# Mutating a minibinder against a Runella LytTR-type protein

The target was an HTH LytTR-type domain-containing protein from Runella.

Target sequence: MMNTYSFPLSTLGLPNLMIQTSDGKRPVNISEIVFLESARNYTFAYLTDGSRVITSKTIGIFESPFAKHGFIRINKSIIANLSYITESCKNEGYAIRLLNGQWHTCSRRRTSKVKKVIKQLKTL

Starting binder: MRARLAALIREPFPDYQEAARVLKSMSKAERREFAREVFRHGSRRVKENLKIVIALAGLPEKEVREIRREQ

Folding the sequences together gives this model.
């Protein structure tokens, strides 16, 4: 697992995160983020290049700022980038597939909203 | 409102929430005409941005189908 972390952002509305890599610091643009995943007291950001970074913030802190930029909370653990949802499935609940091929189940209370958004994206 | 929305969806990383708010503030007729212009003449990126904005705005499904039909 990659030992990478992001520097804290003073405001969570910024489109970039700064991460520490083996080659130094680099910005991670919000458009490079496929989804966020809760890991107890930390949040992973999974990137389009297949890597992931870790931040010391809990996932709830990201929900509102990321919603501004086209992300949607689908369950307690996952905030997904709408631009990278590739499939959906209604088998025994509602699930969405992300650019990295992973499926994630929507929580029951969030399913109606997520389903409506996905349906409209597919219609257009 | 139309000019504001056009500027927002041209950004590389739009404020989709604000764009959705602006879209919702427009009349149904204004939204229909704006969407028609974008989907017929806009760049691929701008078209994709508008799809996300429309979905986040939560417009009635009938209105969304009308917009699709006129593409």
């Amino acid at each position: 697992m990659m030992n990478t972390y992001s520097f804290p952002l003073s405001t969570l509305g910024l489109p970039n995160l700064m991460i520490q890599t083996s080659d130094g610091k680099r910005p991670v643009n919000i458009s490079e983020i496929v989804f966020l995943e809760s890991a107890r007291n930390y949040t992973f950001a999974y990137l389009t290049d297949g890597s992931r970074v870790i931040t010391s913030k809990t996932i709830g802190i990201f929900e509102s700022p990321f919603a501004k930029h086209g992300f949607i909370r689908i369950n307690k653990s996952i905030i997904a980038n709408l631009s990278y949802i590739t499939e959906s499935c209604k088998n025994e609940g509602y699930a969405i597939r992300l650019l990295n091929g992973q499926w994630h189940t929507c929580s029951r209370r969030r399913t109606s909203k997520v389903k409506k958004v996905i349906k409209q994206l597919k219609t257009l | 409102m139309r000019a504001r929305l056009a500027a927002l969806i041209r950004e590389p990383f739009p404020d989709y929430q604000e764009a959705a708010r602006v879209l919702k503030s427009m009349s149904k007729a204004e939204r229909r005409e704006f969407a028609r212009e974008v989907f017929r003449h806009g760049s691929r990126r701008v078209k994709e941005n508008l799809k996300i904005v429309i979905a986040l705005a939560g417009l009635p499904e009938k209105e969304v189908r009308e917009i699709r039909r006129e593409q």

Every structure and outcome below was computed rather than measured, with each effect judged by comparing predicted interfaces.

1. The first mutant was Q17N+K51D+R68N. In the starting binder, Q17 of helix 2 lay against target K68, while K51 of helix 4 and R68 of helix 5 met target L124, with R68 also reaching target T123. The mutant was expected to be a far weaker binder, and it could not be placed reliably on the target. L124 ends the target chain shown, so losing two positive side chains and adding an acid near its carboxylate may have been unfavorable.

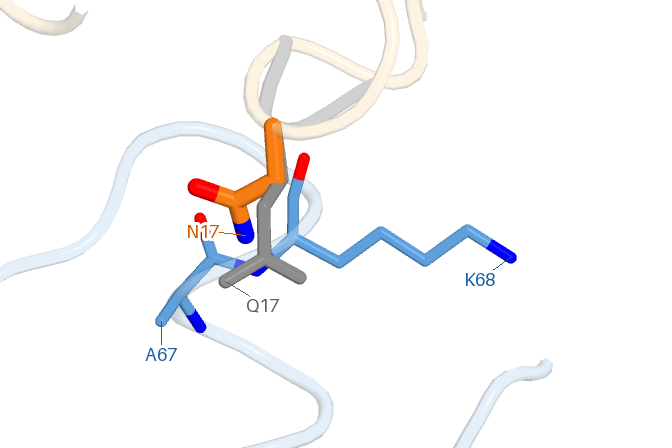
Q17N is overlaid on the earlier pose beside target A67 and K68, with the old side chain gray, the new one orange and target residues blue. Throughout, dashed lines are the polar contacts of just the one model drawn; some don't hold up in repeat predictions, and the text doesn't count them.

2. F13P+E48H changed a loop phenylalanine that rested on target N29 and S31, and a helix 4 glutamate with no lasting target contact. The prediction was for a stronger binder, and this mutant became the running best. P13 now sat against target F7, while H48 touched target S83 and hydrogen-bonded to it. Proline may have stiffened the loop and histidine supplied a polar anchor, but their contributions could not be separated.

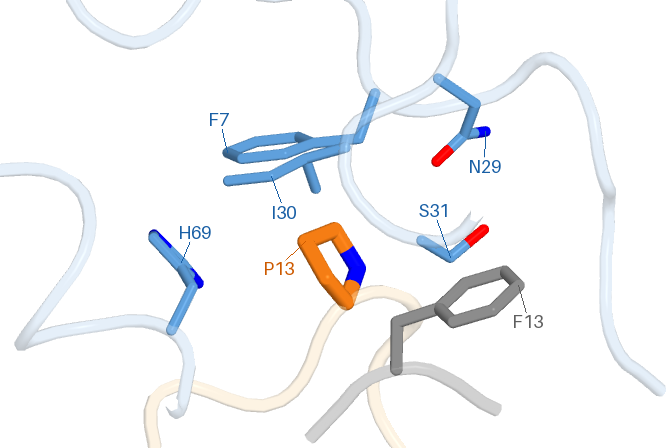
F13P is shown with target F7, N29, I30, S31 and H69.

3. In I52F+L59A, the helix 4 isoleucine had only grazed target L82, S83 and L121, and the loop leucine had hydrogen-bonded through its backbone to target Q120. A far weaker binder was expected, and no dependable arrangement of the complex emerged. Alanine can make the same backbone bond, so crowding by the phenyl ring or loss of the leucine's support for the loop seemed likelier causes.

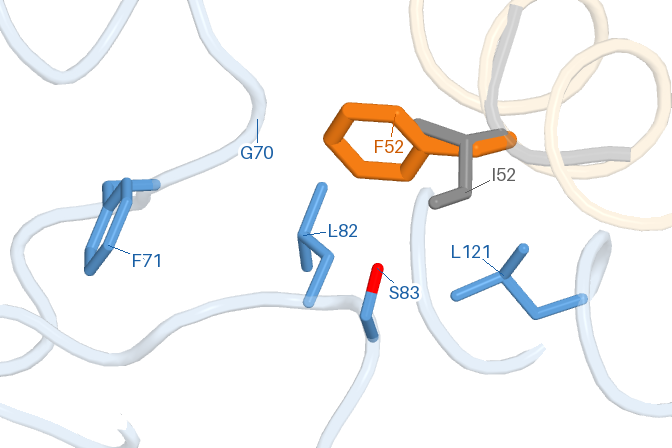
I52F is overlaid on the earlier pose near target L82, S83 and L121.

4. A55F+L56F+L59N altered the end of helix 4 and the following loop. Binder A55 had contacted target V117 and L121, L56 had contacted target L82 and V117, and the L59 backbone had bonded to target Q120. This mutant was predicted to bind far more weakly, and its placement was uncertain. The hydrophobic patch may have lacked room for two aromatic rings, although the polar replacement for L59 could also have mattered.

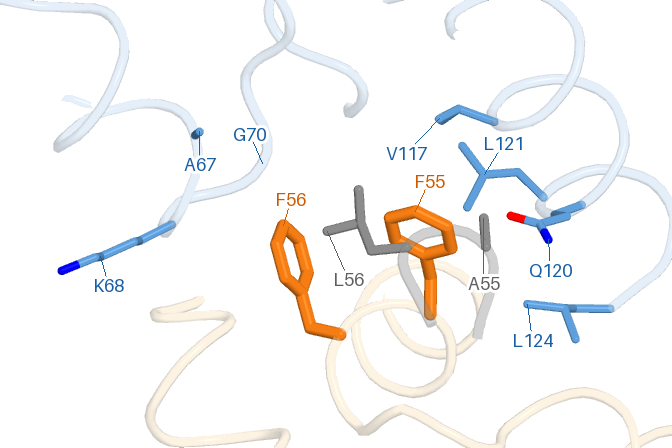
A55F and L56F are shown with target residues including V117, Q120, L121 and L124.

5. D15E+E61D lengthened one acid and shortened another. Binder D15, in the loop before helix 2, had formed a salt bridge with target K68, and E61 of helix 5 had leaned on target K119. The pair was expected to give a weaker binder. E15 only brushed target K68 and H69, and binder P13 moved from target F7 to P15. D61 made salt bridges with target K116 and K119 and a hydrogen bond to Q120, but these apparently did not offset the disturbed loop.

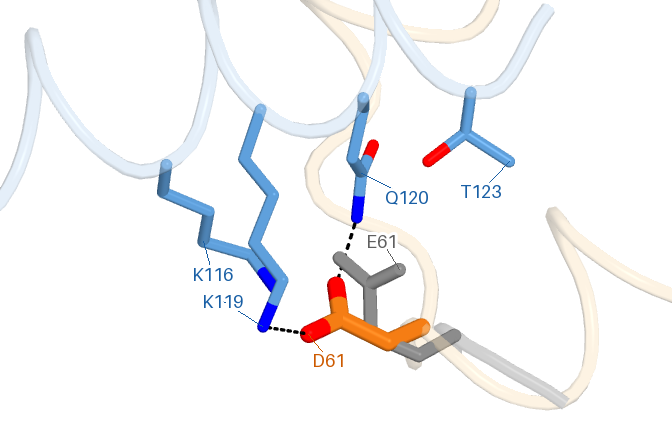
E61D is shown with target K116, K119, Q120 and T123.

6. P13L+Y16Q replaced the loop proline next to target F7 and a helix 2 tyrosine that covered target H69 and G70 while bonding backbone to backbone with target K68. Far weaker binding was predicted. Yet L13 reached target F7, I30 and H69, and Q16 kept the backbone bond and added a hydrogen bond to the backbone of target G70. Lost proline rigidity, aromatic packing or the D15 salt bridge, which also disappeared, may have outweighed these gains.

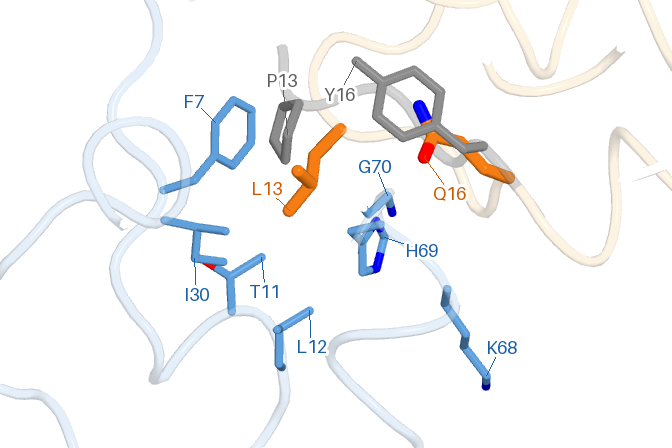
P13L and Y16Q are shown with target residues including F7, I30, K68, H69 and G70.

7. G42S+L50F+V53A changed a loop glycine and two helix 4 residues, none in regular contact with the target. The mutant was expected to be a stronger binder, and all three mutations joined F13P+E48H in the running best. The new residues made no steady contacts either, and binder A55 lost its contact with target V117. The interface thus offered no explanation, though the binder's own helices may have packed better.

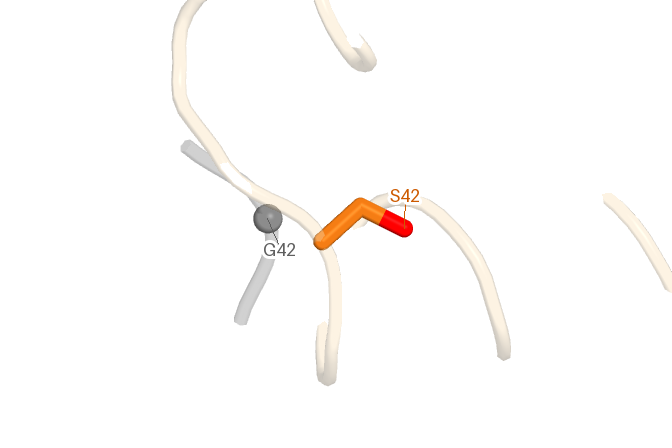
G42S is shown with no target residue near enough to draw.

8. Next came I52R+I54V+V64Y. On helix 4, I52 had skimmed target L82, S83 and L121, and I54 had touched target L124; on helix 5, V64 had nestled among target Q120, T123 and L124. The result was a far weaker predicted binder with no trustworthy pose. A charge beside the target's leucines, reduced packing at position 54 and a bulky ring at 64 were all plausible causes.

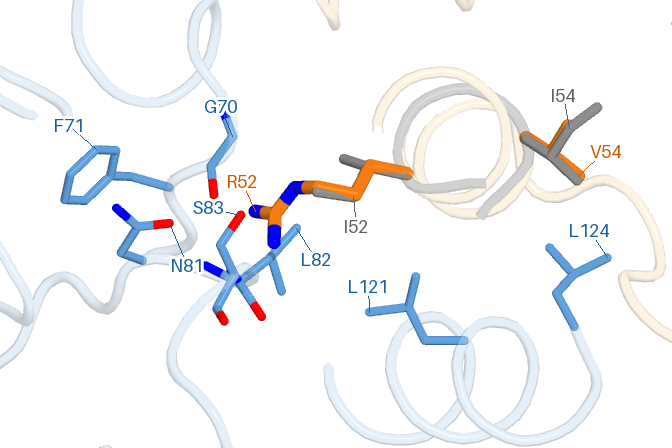
I52R and I54V are overlaid on the earlier pose near target L82, S83, L121 and L124.

9. D15Y+E61M removed the loop aspartate paired with target K68 and the helix 5 glutamate lying along target K119 and Q120. Compared with the running best, it was expected to be a weaker binder. Y15 contacted target L12 and H69, binder P13 again left target F7 for P15, and M61 added target T123 to the glutamate's contacts. Because the lost contacts were in the loop, D15Y was the likelier cause in this background.

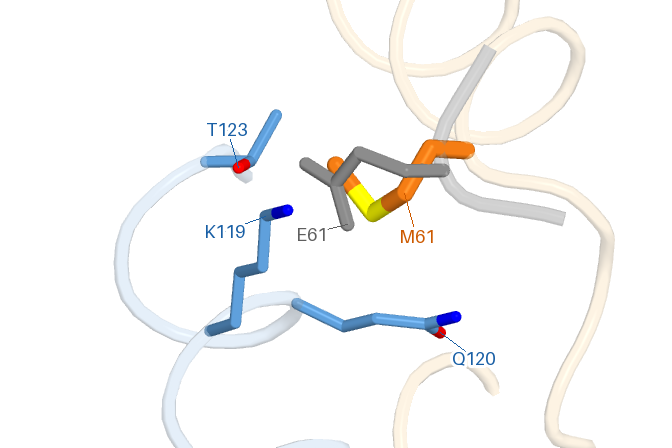
E61M is shown with target K119, Q120 and T123.

10. H48F+I52E+I67V affected helices 4 and 5. Binder H48 had hydrogen-bonded to target S83, I52 had lightly touched target L82, S83 and L121, and I67 had just reached target L124. Predicted binding was far weaker, and the complex could not be modelled with confidence. Phenylalanine cannot make histidine's side-chain hydrogen bond, and glutamate may have been costly to strip of water beside two leucines.

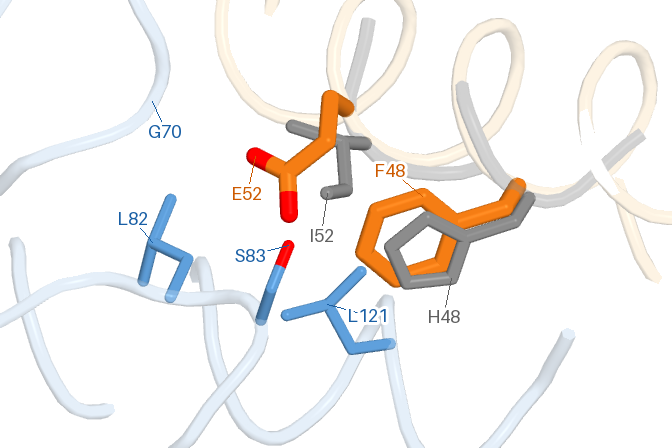
H48F and I52E are overlaid on the earlier pose beside target G70, L82, S83 and L121.

11. D15Y+Y16P changed the entrance to helix 2, where D15 had made its salt bridge with target K68, and Y16 had bonded to that residue's backbone and rested on target H69 and G70. A far weaker binder was expected. Both new residues touched target H69, but the salt bridge and backbone bond were gone, the latter consistent with proline's lack of an amide hydrogen. Binder P13 also left target F7, K51 lost a hydrogen bond to target L124, and R68 lost its packing with target T123, suggesting that here the disturbance spread across the interface.

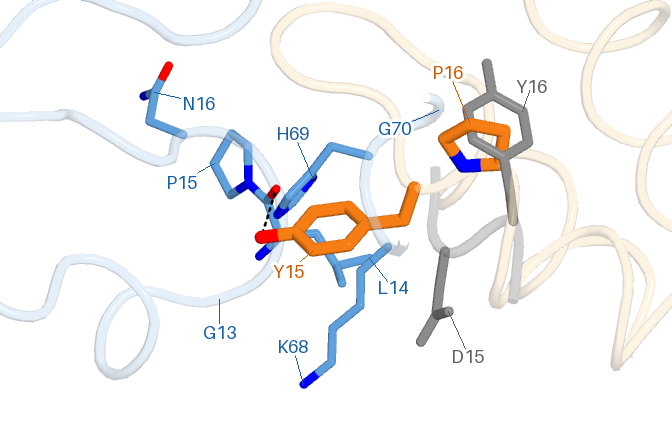
D15Y and Y16P are shown with target residues including P15, K68, H69 and G70.

12. In R10E+H41N+E61M, the residues replaced in helices 1 and 3 had no steady target partners, whereas E61 had touched target K119 and Q120. The mutant was expected to bind about as well as the running best and was not carried forward. E10 and N41 made no lasting contacts, and M61 again reached target T123 as well. Unless opposing effects cancelled, position 61 did not need a negative charge.

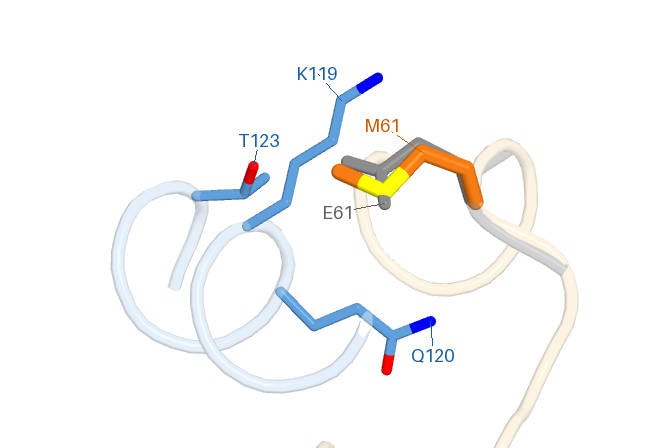
E61M appears beside target K119, Q120 and T123.

13. Y16P+E61M replaced the helix 2 tyrosine engaging target K68, H69 and G70, together with the helix 5 glutamate beside target K119 and Q120. It was predicted to be a far weaker binder, with no reliable position on the target. Since M61 had been tolerated in mutant 12, suspicion fell on the proline, which in this background probably cost useful ring packing and a backbone bond.

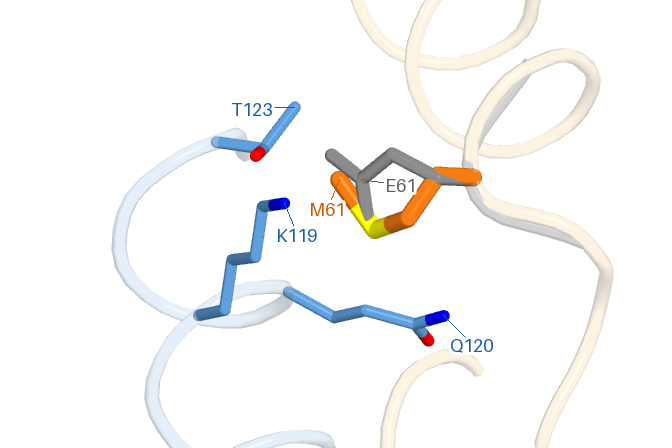
E61M is overlaid on the earlier pose next to target K119, Q120 and T123.

14. R45I+L59Q exchanged a helix 4 arginine without a steady target contact and the loop leucine whose backbone bonded to target Q120. The expectation was a far weaker binder, and its docking was unresolved. Neither old side chain had a clear target partner, so the contacts did not explain the result; an effect on the binder's own fold was possible.

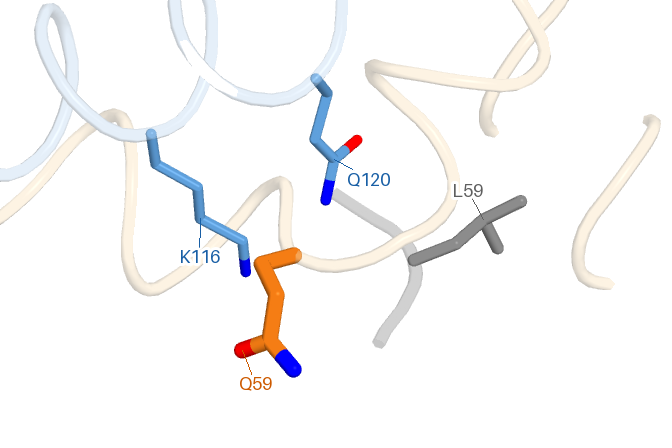
L59Q is overlaid on the earlier pose near target K116 and Q120.

15. V22I+E33D+E61M combined conservative mutations in helices 2 and 3, at sites lacking steady target contacts, with replacement of the glutamate alongside target K119 and Q120. This mutant was expected to be a stronger binder and became the running best. M61 lay against target K119 and T123, I22 and D33 made no lasting contacts, and binder R65 came near the like charge of target K119. Because mutant 12 had carried E61M without benefit, the gain may have depended on subtle changes within the binder.

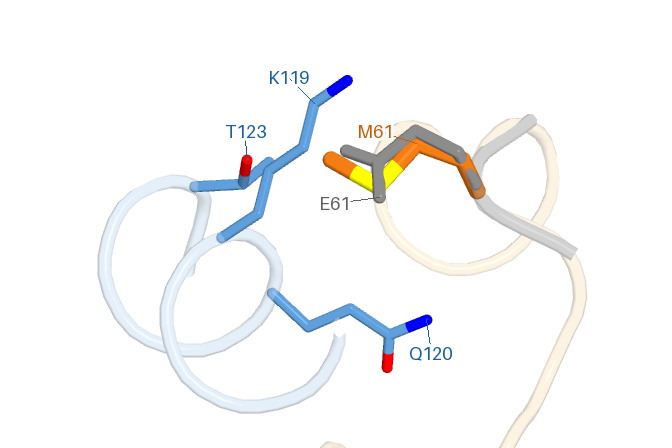
E61M is drawn with target K119, Q120 and T123.

16. Y16M+L59E+Q71N involved three separate sites. Binder Y16 had engaged target K68, H69 and G70, the L59 backbone had bonded to target Q120, and the terminal Q71 had hydrogen-bonded to the backbone of target L124. Binding was predicted to be far weaker. M16 and E59 kept their backbone bonds, but N71 lost contact and the binder shifted, with P13 leaving target I30 and H69 and meeting T11. The backbone bonds apparently could not hold the original pose once these side chains changed.

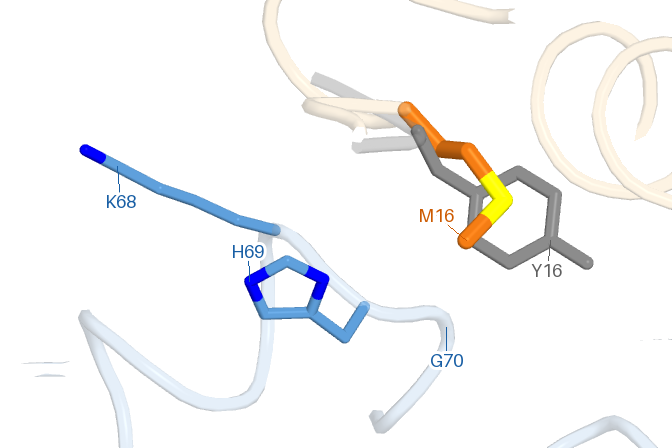
Y16M is shown with target K68, H69 and G70.

17. P12H+P14K+Y16R rebuilt the approach to helix 2. Binder P12 had rested on target Y5, the P14 backbone had bonded to target H69, and Y16 had met target K68, H69 and G70. A far weaker binder was expected, and no convincing complex was found. Removing two prolines may have loosened the loop, while the new positive charges may have been repelled by target K68.

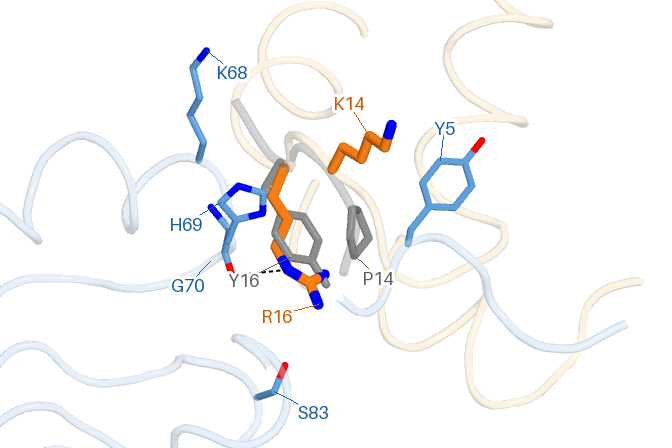
P14K and Y16R are shown with target Y5, K68, H69, G70 and S83.

18. I54N+L59Q+M61A replaced three hydrophobic residues spanning helices 4 and 5. Binder I54 had touched target L124, the L59 backbone had bonded to target Q120, and M61 had lain against target K119 and T123. The mutant was expected to bind far more weakly, and its pose was doubtful. Polar or shorter side chains probably removed packing against the target's last helix or within the binder.

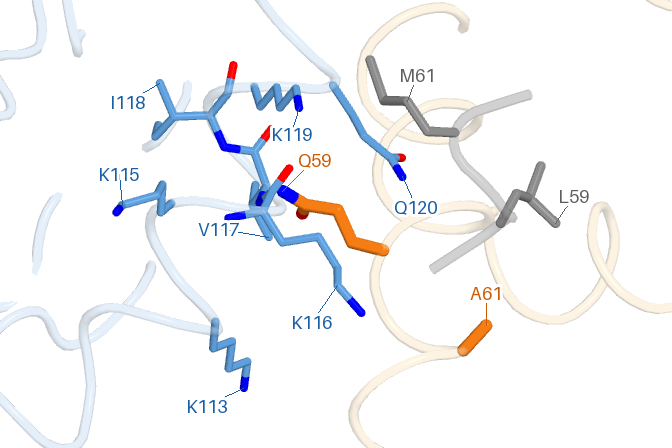
L59Q and M61A are overlaid on the earlier pose near target K116, V117, K119 and Q120.

19. D15Y+Y16P was made again, now on the running best that included V22I+E33D+E61M. As before, D15 had paired with target K68, and Y16 had bonded to its backbone and covered target H69 and G70. This time the mutant was expected to be an about equally strong binder, and the running best was retained. Both new residues touched target H69, while binder Q17 traded its backbone bond with target K68 for packing on A67, and M61 gained target Q120. Unlike in mutant 11, the contacts of binder P13, K51 and R68 survived, which may explain why the local losses were tolerated.

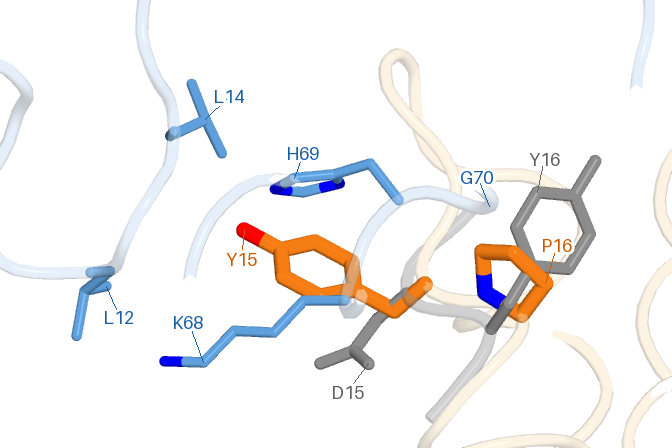
D15Y and Y16P are shown with target L12, L14, K68, H69 and G70.

The best design overall was mutant 15, which carried F13P+V22I+E33D+G42S+E48H+L50F+V53A+E61M. Its interface was confidently predicted, and it was expected to be a far stronger binder than the starting design.

Final binder: MRARLAALIREPPPDYQEAARILKSMSKAERRDFAREVFRHSSRRVKHNFKIAIALAGLPMKEVREIRREQ

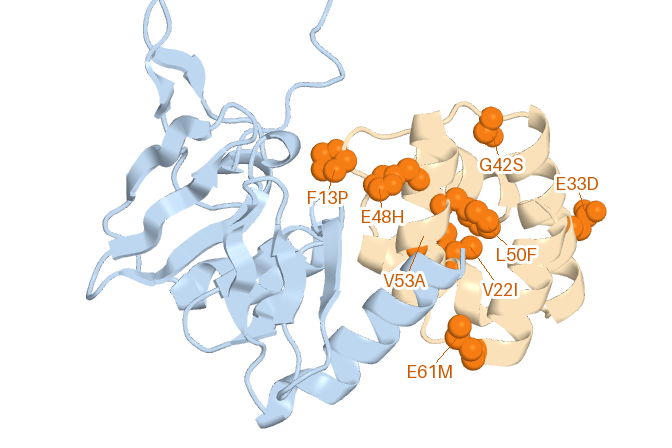
The final complex is shown with the target pale blue, the binder pale orange and the side chains that differ from the start as orange spheres.

The predictions favored a binder that held two regions of this target. At the first, binder I54, A55, L56 and V64 covered target L82, V117, L121 and L124, with I52 alongside. Small or aliphatic side chains suited these positions, and mutants that introduced rings, charges or polar groups there fared badly, although always with other mutations present. Around this patch, the favored design had H48 hydrogen-bonding to target S83, the long basic K51 and R68 gripping the end of the target chain, and M61 along target K119 and T123. Every mutant that replaced binder L59 was a far weaker predicted binder, even though its bond to target Q120 came from the backbone.

At the second region, the predictions favored prolines at binder positions 12 to 14, facing target Y5, F7, I30 and H69. These were followed by a short acid at 15 to pair with target K68, and a tyrosine at 16 offering both a backbone bond and a ring against target H69 and G70. D15 and Y16 were the safer choices, though replaceable together in the final background. Two of the three gains also included mutations away from the interface, so the supporting helices deserved attention. The predictions argued against crowding or charging the hydrophobic patch, replacing L59, or giving up the loop prolines, even for additional contacts.